User: The target is a response regulatory domain-containing protein from Myxococcia.

Target sequence: MGTGREFAGHRPNGIDARMDERSVRVLFVEERSEIADEIRSSVGRAGCGSFDVVRETSLVNAAAQIGGEAFDLLLLDPALPGVERSAAIELASDLAHRLPVVVLTGIENLEASTQDMRGGLRCRIEQADIAGKLLSAIRRARRLGTGVMTPVFCRIDELCC

Starting nanobody: QVQLVETGGGLVQAGGSLRLSCAASGNTVILIIMGWFRQAPGKQRELVAAIRFSGITEYADSVKGRFTISRDNTKGSVYLQMNSLKPEDTAVYYCAAGSFSDGRPNYKYWGRGTQVTVSS

Backbone model:
């Protein structure tokens, strides 16, 4: 009975059970709270998974949280105050060595305003299928390993069609 | 326009320890890689340890297991804990920082260096 087969066959985790029961933990770097709230709502409505979206307003703080907590994915708006877009993407590419990274594009001109404009905002965000992109990025990382990953880009179109 | 300032150098006996610190100051430049280099008299400057923004580290073979690099991205600081020091570790230690070009580190910014002397 001292073979490694017995102990290896008794799964110590419930990785499959835990993934079936628990939310996908997303660290979302977004400085604009209205945009962050709408994206959180959109992924919650998608019905393709349960998401726990934790907002952070800077990549520096996000990197610290990744070091201290288990996250399944980093979601990034590269239009951060005081940071050039190319620099934000370069930092995100470095973080992609640790976890899947999805970068939102087309988001810099989004705004929440009147009721009509909010409907347009919600429609444009919903059209992007952000939840689907997040799950796809996670599945790809599991298949390939994070050491060779680059960010996945998710475009938010200017028009809701 | 990043400025790097090293502290923590000095004289220590063999087997001792030192902790080097480097503070980065400057505008909006993001430092993807930070590291420590050293140069002994008459020798070429060599990488000692490097750390990425993500926390991924690299060490020279000669210091593995004895030196530990860390960084505080909030402060823009990088540290080198040097344990079990040997006389061969005697050098000027330079803080360096930069980004990547063509998949390789490009250390654009350099400190003035701090002397580490390990006596037997």
């Amino acid at each position: 009975m001292g073979t490694g087969r017995e102990f290896a066959g008794h799964r110590p985790n419930g990785i499959d059970a835990r993934m079936d029961e628990r939310s996908v933990r997303v660290l979302f770097v977004e400085e604009r709270s209205e945009i962050a709230d709408e994206i959180r709502s959109s992924v919650g409505r998608a019905g393709c998974g349960s998401f726990d979206v934790v907002r952070e307003t800077s990549l520096v703080n996000a990197a610290a949280q990744i070091g201290g907590e288990a996250f399944d994915l980093l979601l990034l708006d590269p239009a951060l105050p005081g940071v050039e877009r190319s620099a934000a993407i370069e930092l995100a590419s470095d973080l992609a060595h640790r976890l899947p990274v999805v970068v939102l594009t087309g988001i810099e001109n989004l705004e929440a305003s009147t009721q009509d404009m909010r409907g347009g905002l919600r429609c444009r965000i919903e059209q992007a299928d952000i939840a689907g992109k997040l799950l796809s990025a996670i599945r790809r990382a599991r298949r390939l390993g994070t050491g060779v990953m680059t960010p996945v880009f998710c475009r938010i179109d200017e028009l809701c069609c | 326009q990043v400025q790097l300032v090293e502290t923590g150098g000095g004289l220590v006996q063999a087997g001792g320890s030192l902790r080097l610190s480097c503070a980065a100051s400057g505008n909006t430049v993001i430092l993807i890689i930070m590291g420590w280099f050293r140069q002994a008299p008459g020798k070429q400057r060599e990488l000692v340890a490097a750390i990425r923004f993500s926390g991924i580290t690299e060490y020279a073979d000669s210091v593995k297991g004895r030196f530990t690099i860390s960084r505080d991205n909030t402060k823009g600081s990088v540290y080198l804990q040097m344990n079990s020091l040997k006389p061969e570790d005697t050098a000027v230690y330079y803080c360096a920082a930069g980004s990547f070009s063509d998949g390789r580190p490009n250390y654009k910014y350099w400190g003035r260096g701090t002397q580490v002397t390990v006596s037997s």

Expert: All structures and changes in binding discussed here are computed predictions, unconfirmed by measurement.

User: What does F53S+F100L do to the nanobody?

Expert: It is predicted to bind far worse. Binder F53, in CDR2, rests against target L59, V60, A63, L91 and L95 and makes a backbone hydrogen bond to D94, while binder F100, in CDR3, only grazes target E90. The variant cannot be placed reliably. Serine probably leaves that hydrophobic patch uncovered, though the two mutations are not separated here.

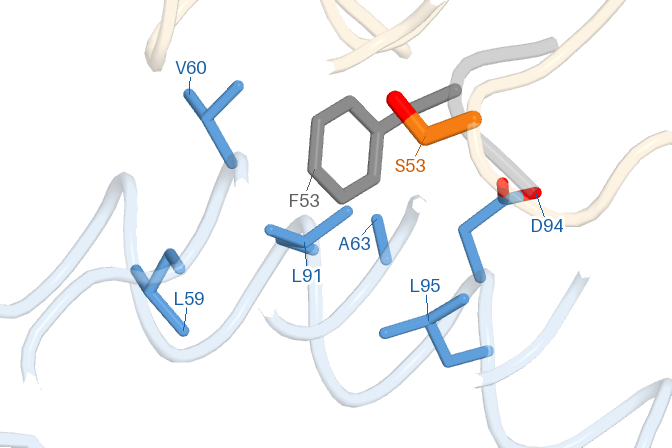
F53S near target L59, V60, L91 and L95, with the old side chain gray, the new one orange and target residues blue. Throughout, dashed lines are the polar contacts of just the one model drawn; the text goes by what most predictions agree on, which may be fewer bonds.

User: What about R52T+S54I?

Expert: The modelled interaction gets much weaker. Binder R52 forms a salt bridge with target D94, while binder S54 hydrogen-bonds to D94, has backbone hydrogen bonds with D94 and R98, and touches L95. No dependable pose emerges, plausibly because threonine lacks the charge and isoleucine the hydroxyl.

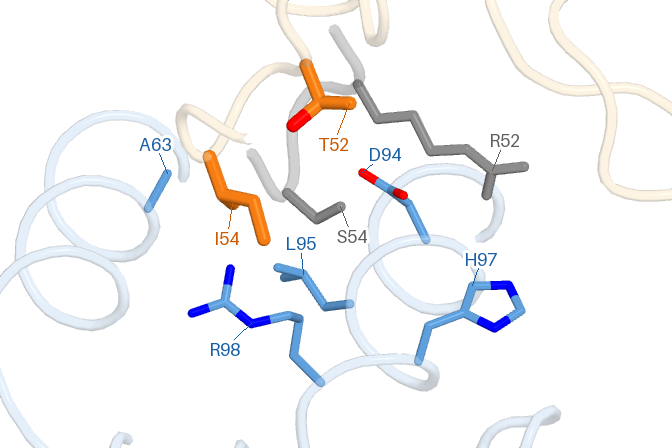
R52T+S54I near target D94, L95, H97 and R98.

User: And S54R+F100W?

Expert: This variant is far less likely to bind, by the model, and its position is uncertain. Both side chains grow, and arginine may not fit where the binder's serine nestles among target D94, L95 and R98.

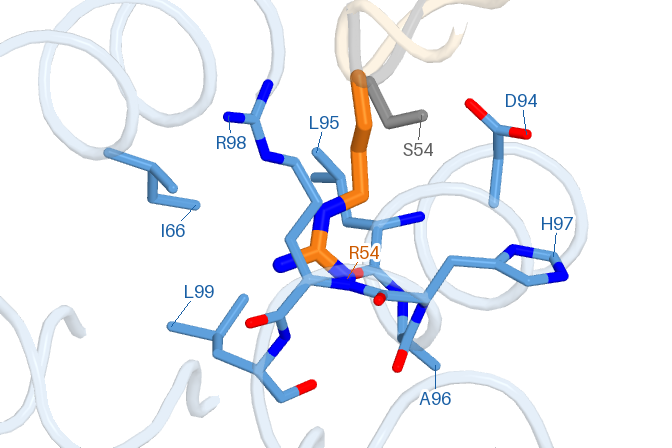
S54R overlaid on the earlier design's pose, near target D94, L95 and R98.

User: How does I32L+S99G fare?

Expert: It is predicted to be roughly neutral, so the starting design stays. Binder I32, in CDR1, touches target E90, L91 and D94, whereas leucine keeps only L91. Glycine loses binder S99's faint contact with E90. The nanobody shifts, bringing its I30 against target L59 and V60 while its S54 leaves L95, so gains and losses may cancel.

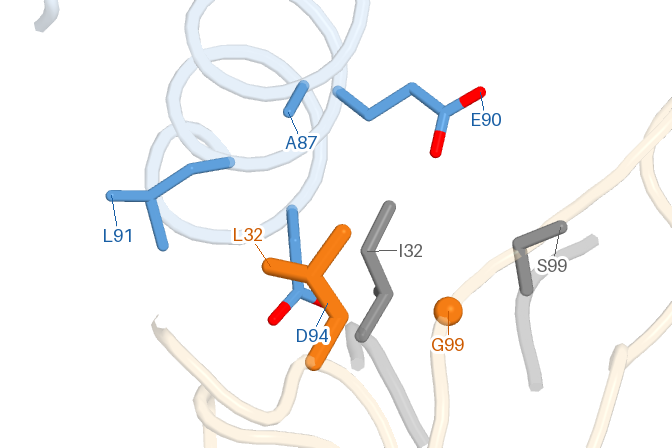
I32L+S99G near target A87, E90, L91 and D94.

User: What happens with T28Q+I32V?

Expert: It is predicted to bind better and becomes the best design so far. Binder T28 has no consistent target contact, and glutamine just brushes target A87. Valine retains the contacts with target E90, L91 and D94. Its smaller, still beta-branched shape may fit more comfortably, but the contacts neither explain the gain clearly nor show which mutation supplies it.

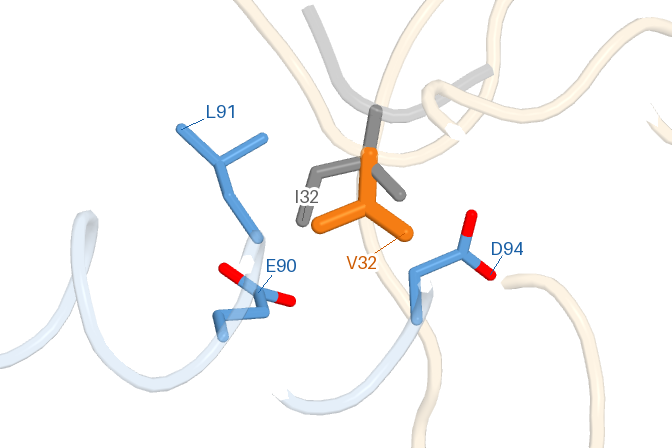
I32V near target E90, L91 and D94.

User: With T28Q+I32V carried forward, what does V32L+S99G do?

Expert: The modelled interaction becomes much weaker. Binder L32 keeps target E90 and L91 but loses D94, and G99 no longer reaches E90. As the nanobody shifts, its I30 leaves target L91, its F53 leaves L59, and its R52 loses a hydrogen bond to H97 present in the best design so far. L32 and G99 look neutral against the start, but here they face a better design.

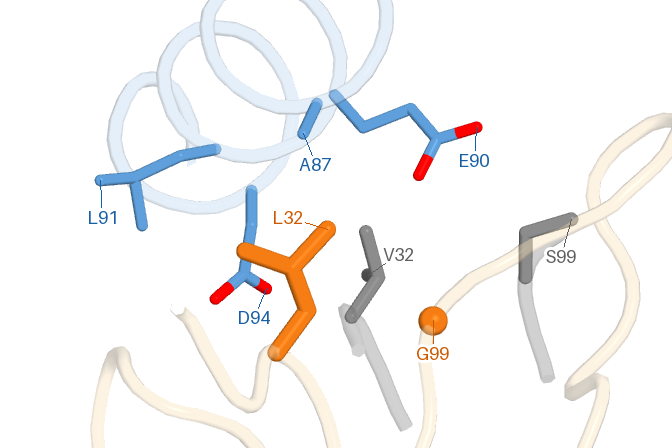
V32L+S99G near target A87, E90, L91 and D94.

User: How about L31N+S54E?

Expert: The pair is predicted to be strongly deleterious and gives no reliable pose. Binder L31 only skims target L91, whereas binder S54 hydrogen-bonds to D94. Glutamate would put a negative charge beside that aspartate, a possible source of repulsion.

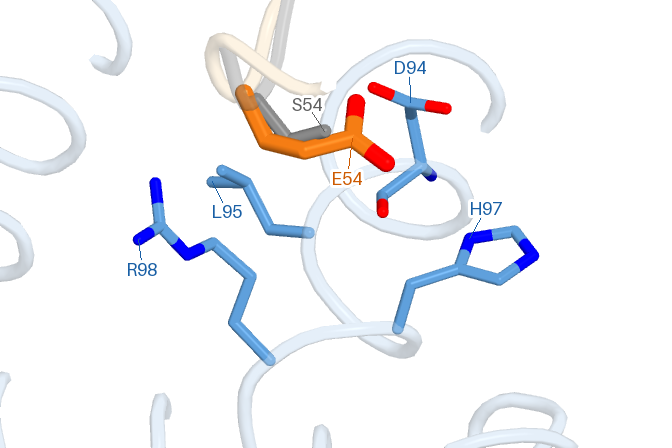
S54E overlaid on the earlier design's pose, near target D94, L95, H97 and R98.

User: What does V32H+S99H give?

Expert: By the model, it is much less likely to bind. Binder H32 still touches target E90, L91 and D94, and H99 grazes E90 as serine does. However, binder F53 loses its backbone hydrogen bond to D94. The bulkier rings may disturb CDR2's seating, although the contacts change little for so large a drop.

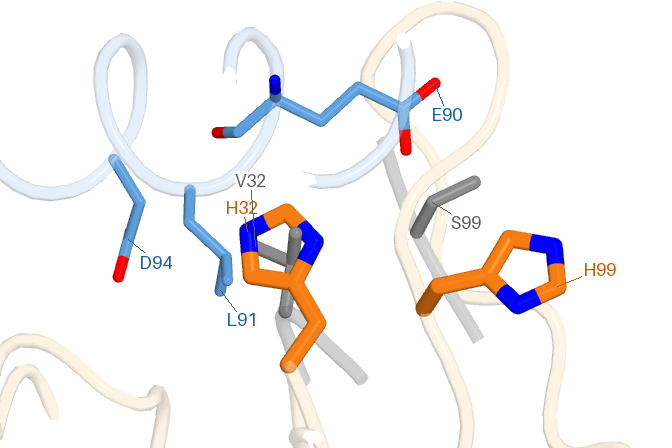
V32H+S99H near target E90, L91 and D94.

User: And S54T+F100V?

Expert: Predicted binding is far worse, with no trustworthy placement. Threonine keeps a hydroxyl like the one binder S54 offers target D94, but its extra methyl may crowd the site. Valine replaces a binder residue that hardly meets target E90.

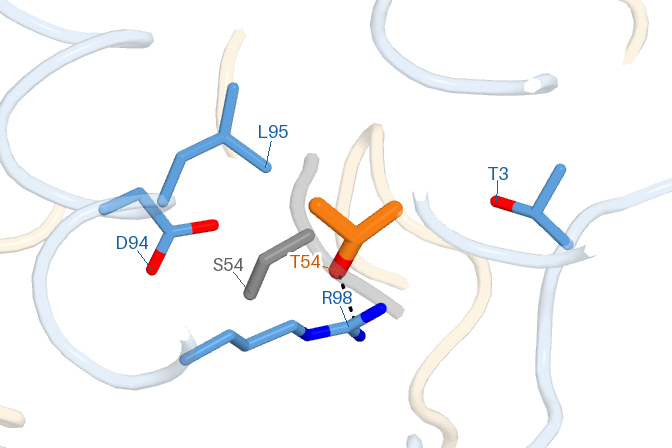
S54T near target D94, L95 and R98.

User: What about S54T+S99H?

Expert: This too is predicted to be strongly deleterious. Binder F100 is intact and the replaced S99 only brushes target E90, yet the pose is again uncertain. Suspicion falls on the shared S54T, beside target D94.

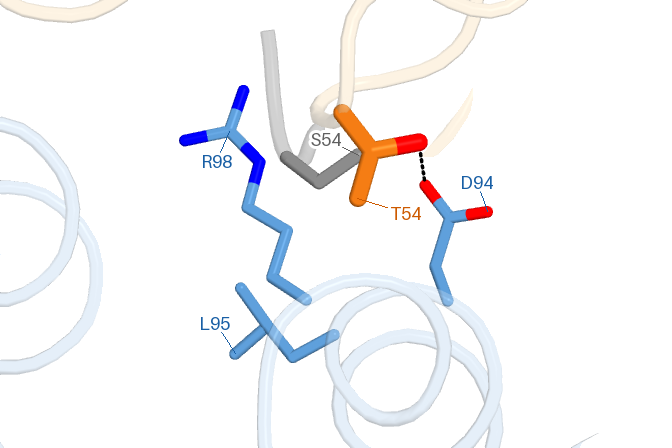
S54T alongside target D94, L95 and R98.

User: How does V32L+S54A do?

Expert: It is predicted to bind much worse, and no clear pose emerges. Alanine is small but has no hydroxyl for target D94. Leucine may also upset binder V32's fit against target E90, L91 and D94, so the loss cannot be assigned to the hydroxyl alone.

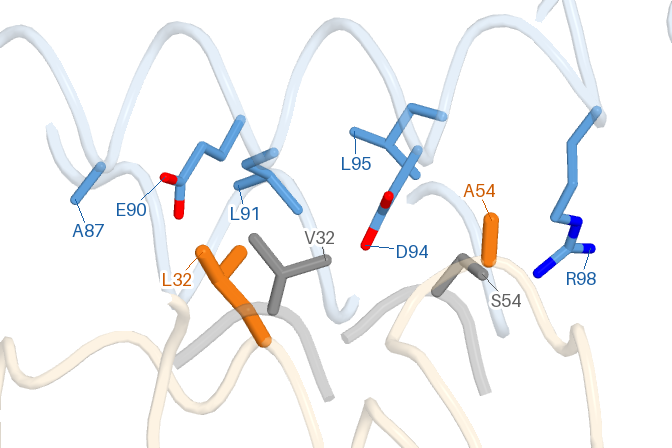
V32L+S54A near target E90, L91, D94 and L95.

User: And S54T+F100Y?

Expert: The modelled interaction weakens sharply, leaving the placement unresolved. Tyrosine keeps an aromatic ring at the binder position that skims target E90. With different partners giving the same result, threonine seems a poor substitute for serine against target D94 and L95, though it is never tested alone.

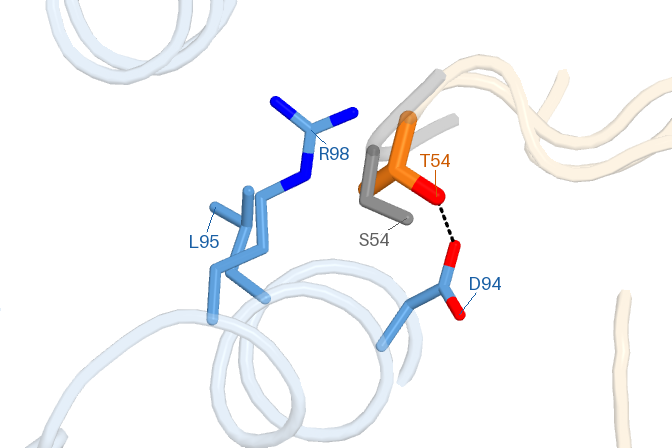
S54T with target D94, L95 and R98.

User: What does R52N+S54R do?

Expert: The model makes it far less likely to bind and finds no convincing pose. Asparagine cannot reproduce binder R52's salt bridge to target D94 and may be too short to reach H97. An arginine at binder position 54 apparently does not compensate, and it removes serine's hydroxyl.

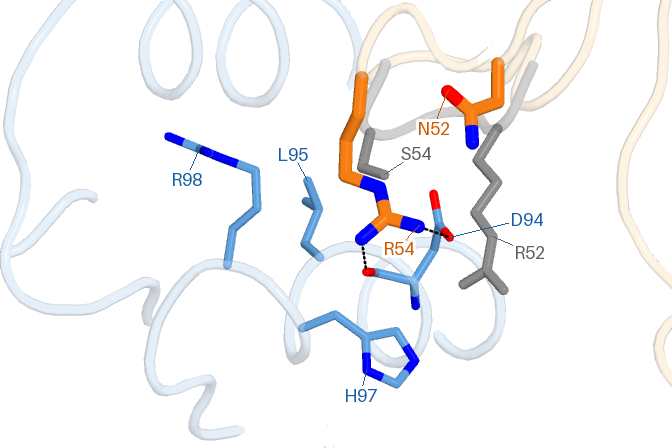
R52N+S54R near target D94, L95, H97 and R98.

User: How about G55E+F100L?

Expert: It is predicted to be beneficial and becomes the best design so far. Binder L100 makes a backbone hydrogen bond to target E90, which phenylalanine only grazes. Binder position 55 has no steady target contact before or after. Elsewhere, binder I30 gains target V60, while binder S54 stops resting against R98. Leucine may let CDR3 settle closer, but G55E could contribute indirectly.

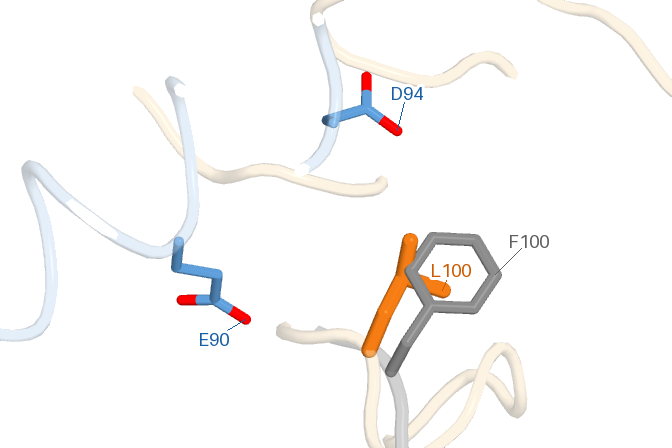
F100L near target E90 and D94.

User: With G55E+F100L carried forward, what does F53V+S54Y do?

Expert: It is predicted to bind far worse and cannot be positioned with confidence. Valine probably covers less of target L59, V60, A63, L91 and L95 than binder F53 does, while tyrosine may be too bulky for serine's place beside D94.

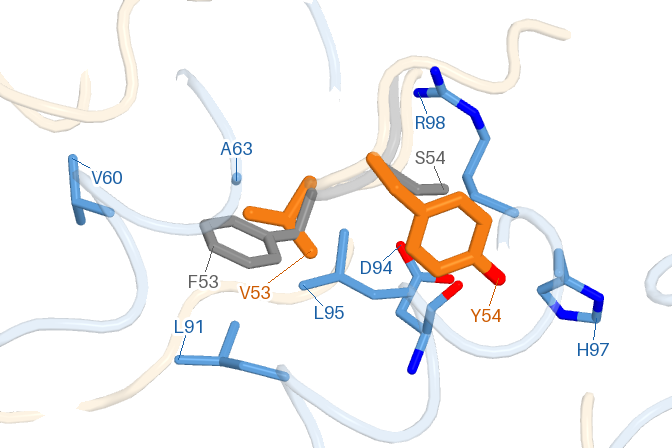
F53V+S54Y overlaid on the earlier design's pose, near target V60, L91, D94 and L95.

User: Which design is best overall?

Expert: The one carrying T28Q+I32V+G55E+F100L. It is predicted to bind far better than the start, with moderate confidence in its modelled interface.

Final sequence: QVQLVETGGGLVQAGGSLRLSCAASGNQVILVIMGWFRQAPGKQRELVAAIRFSEITEYADSVKGRFTISRDNTKGSVYLQMNSLKPEDTAVYYCAAGSLSDGRPNYKYWGRGTQVTVSS

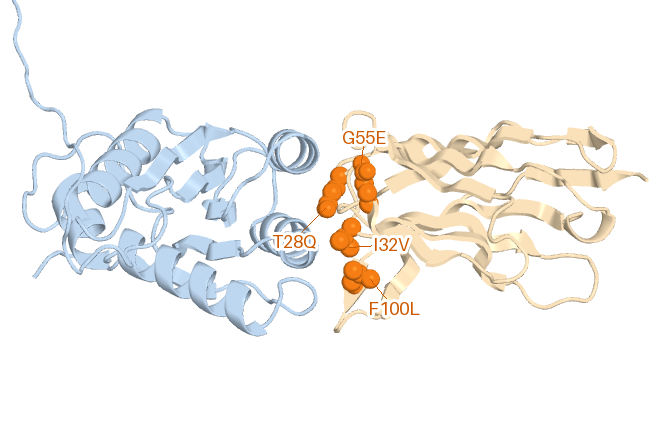
The whole final complex, with the target pale blue, the binder pale orange and the side chains of T28Q+I32V+G55E+F100L as orange spheres.

User: What does this target want from a binder?

Expert: The predictions favor covering a hydrophobic patch on the target's helices while pairing with the neighboring D94. CDR2 carries most of this. The binder's aromatic F53 spans target L59, V60, A63, L91 and L95, its positive R52 engages D94 and H97, and its small, polar S54 hydrogen-bonds to D94.

Around that core, binder I30 meets target V60 and L91, I56 meets H97, and framework N73 meets V60. The favored design also has a compact V32 against target E90 and D94, and L100 with a backbone hydrogen bond to E90.

The predictions argue most consistently against replacing binder S54, even with threonine or alanine. They also disfavor shrinking F53, removing R52's charge, or enlarging V32 to leucine or histidine. Because every variant pairs two mutations, these preferences for individual positions remain inferences.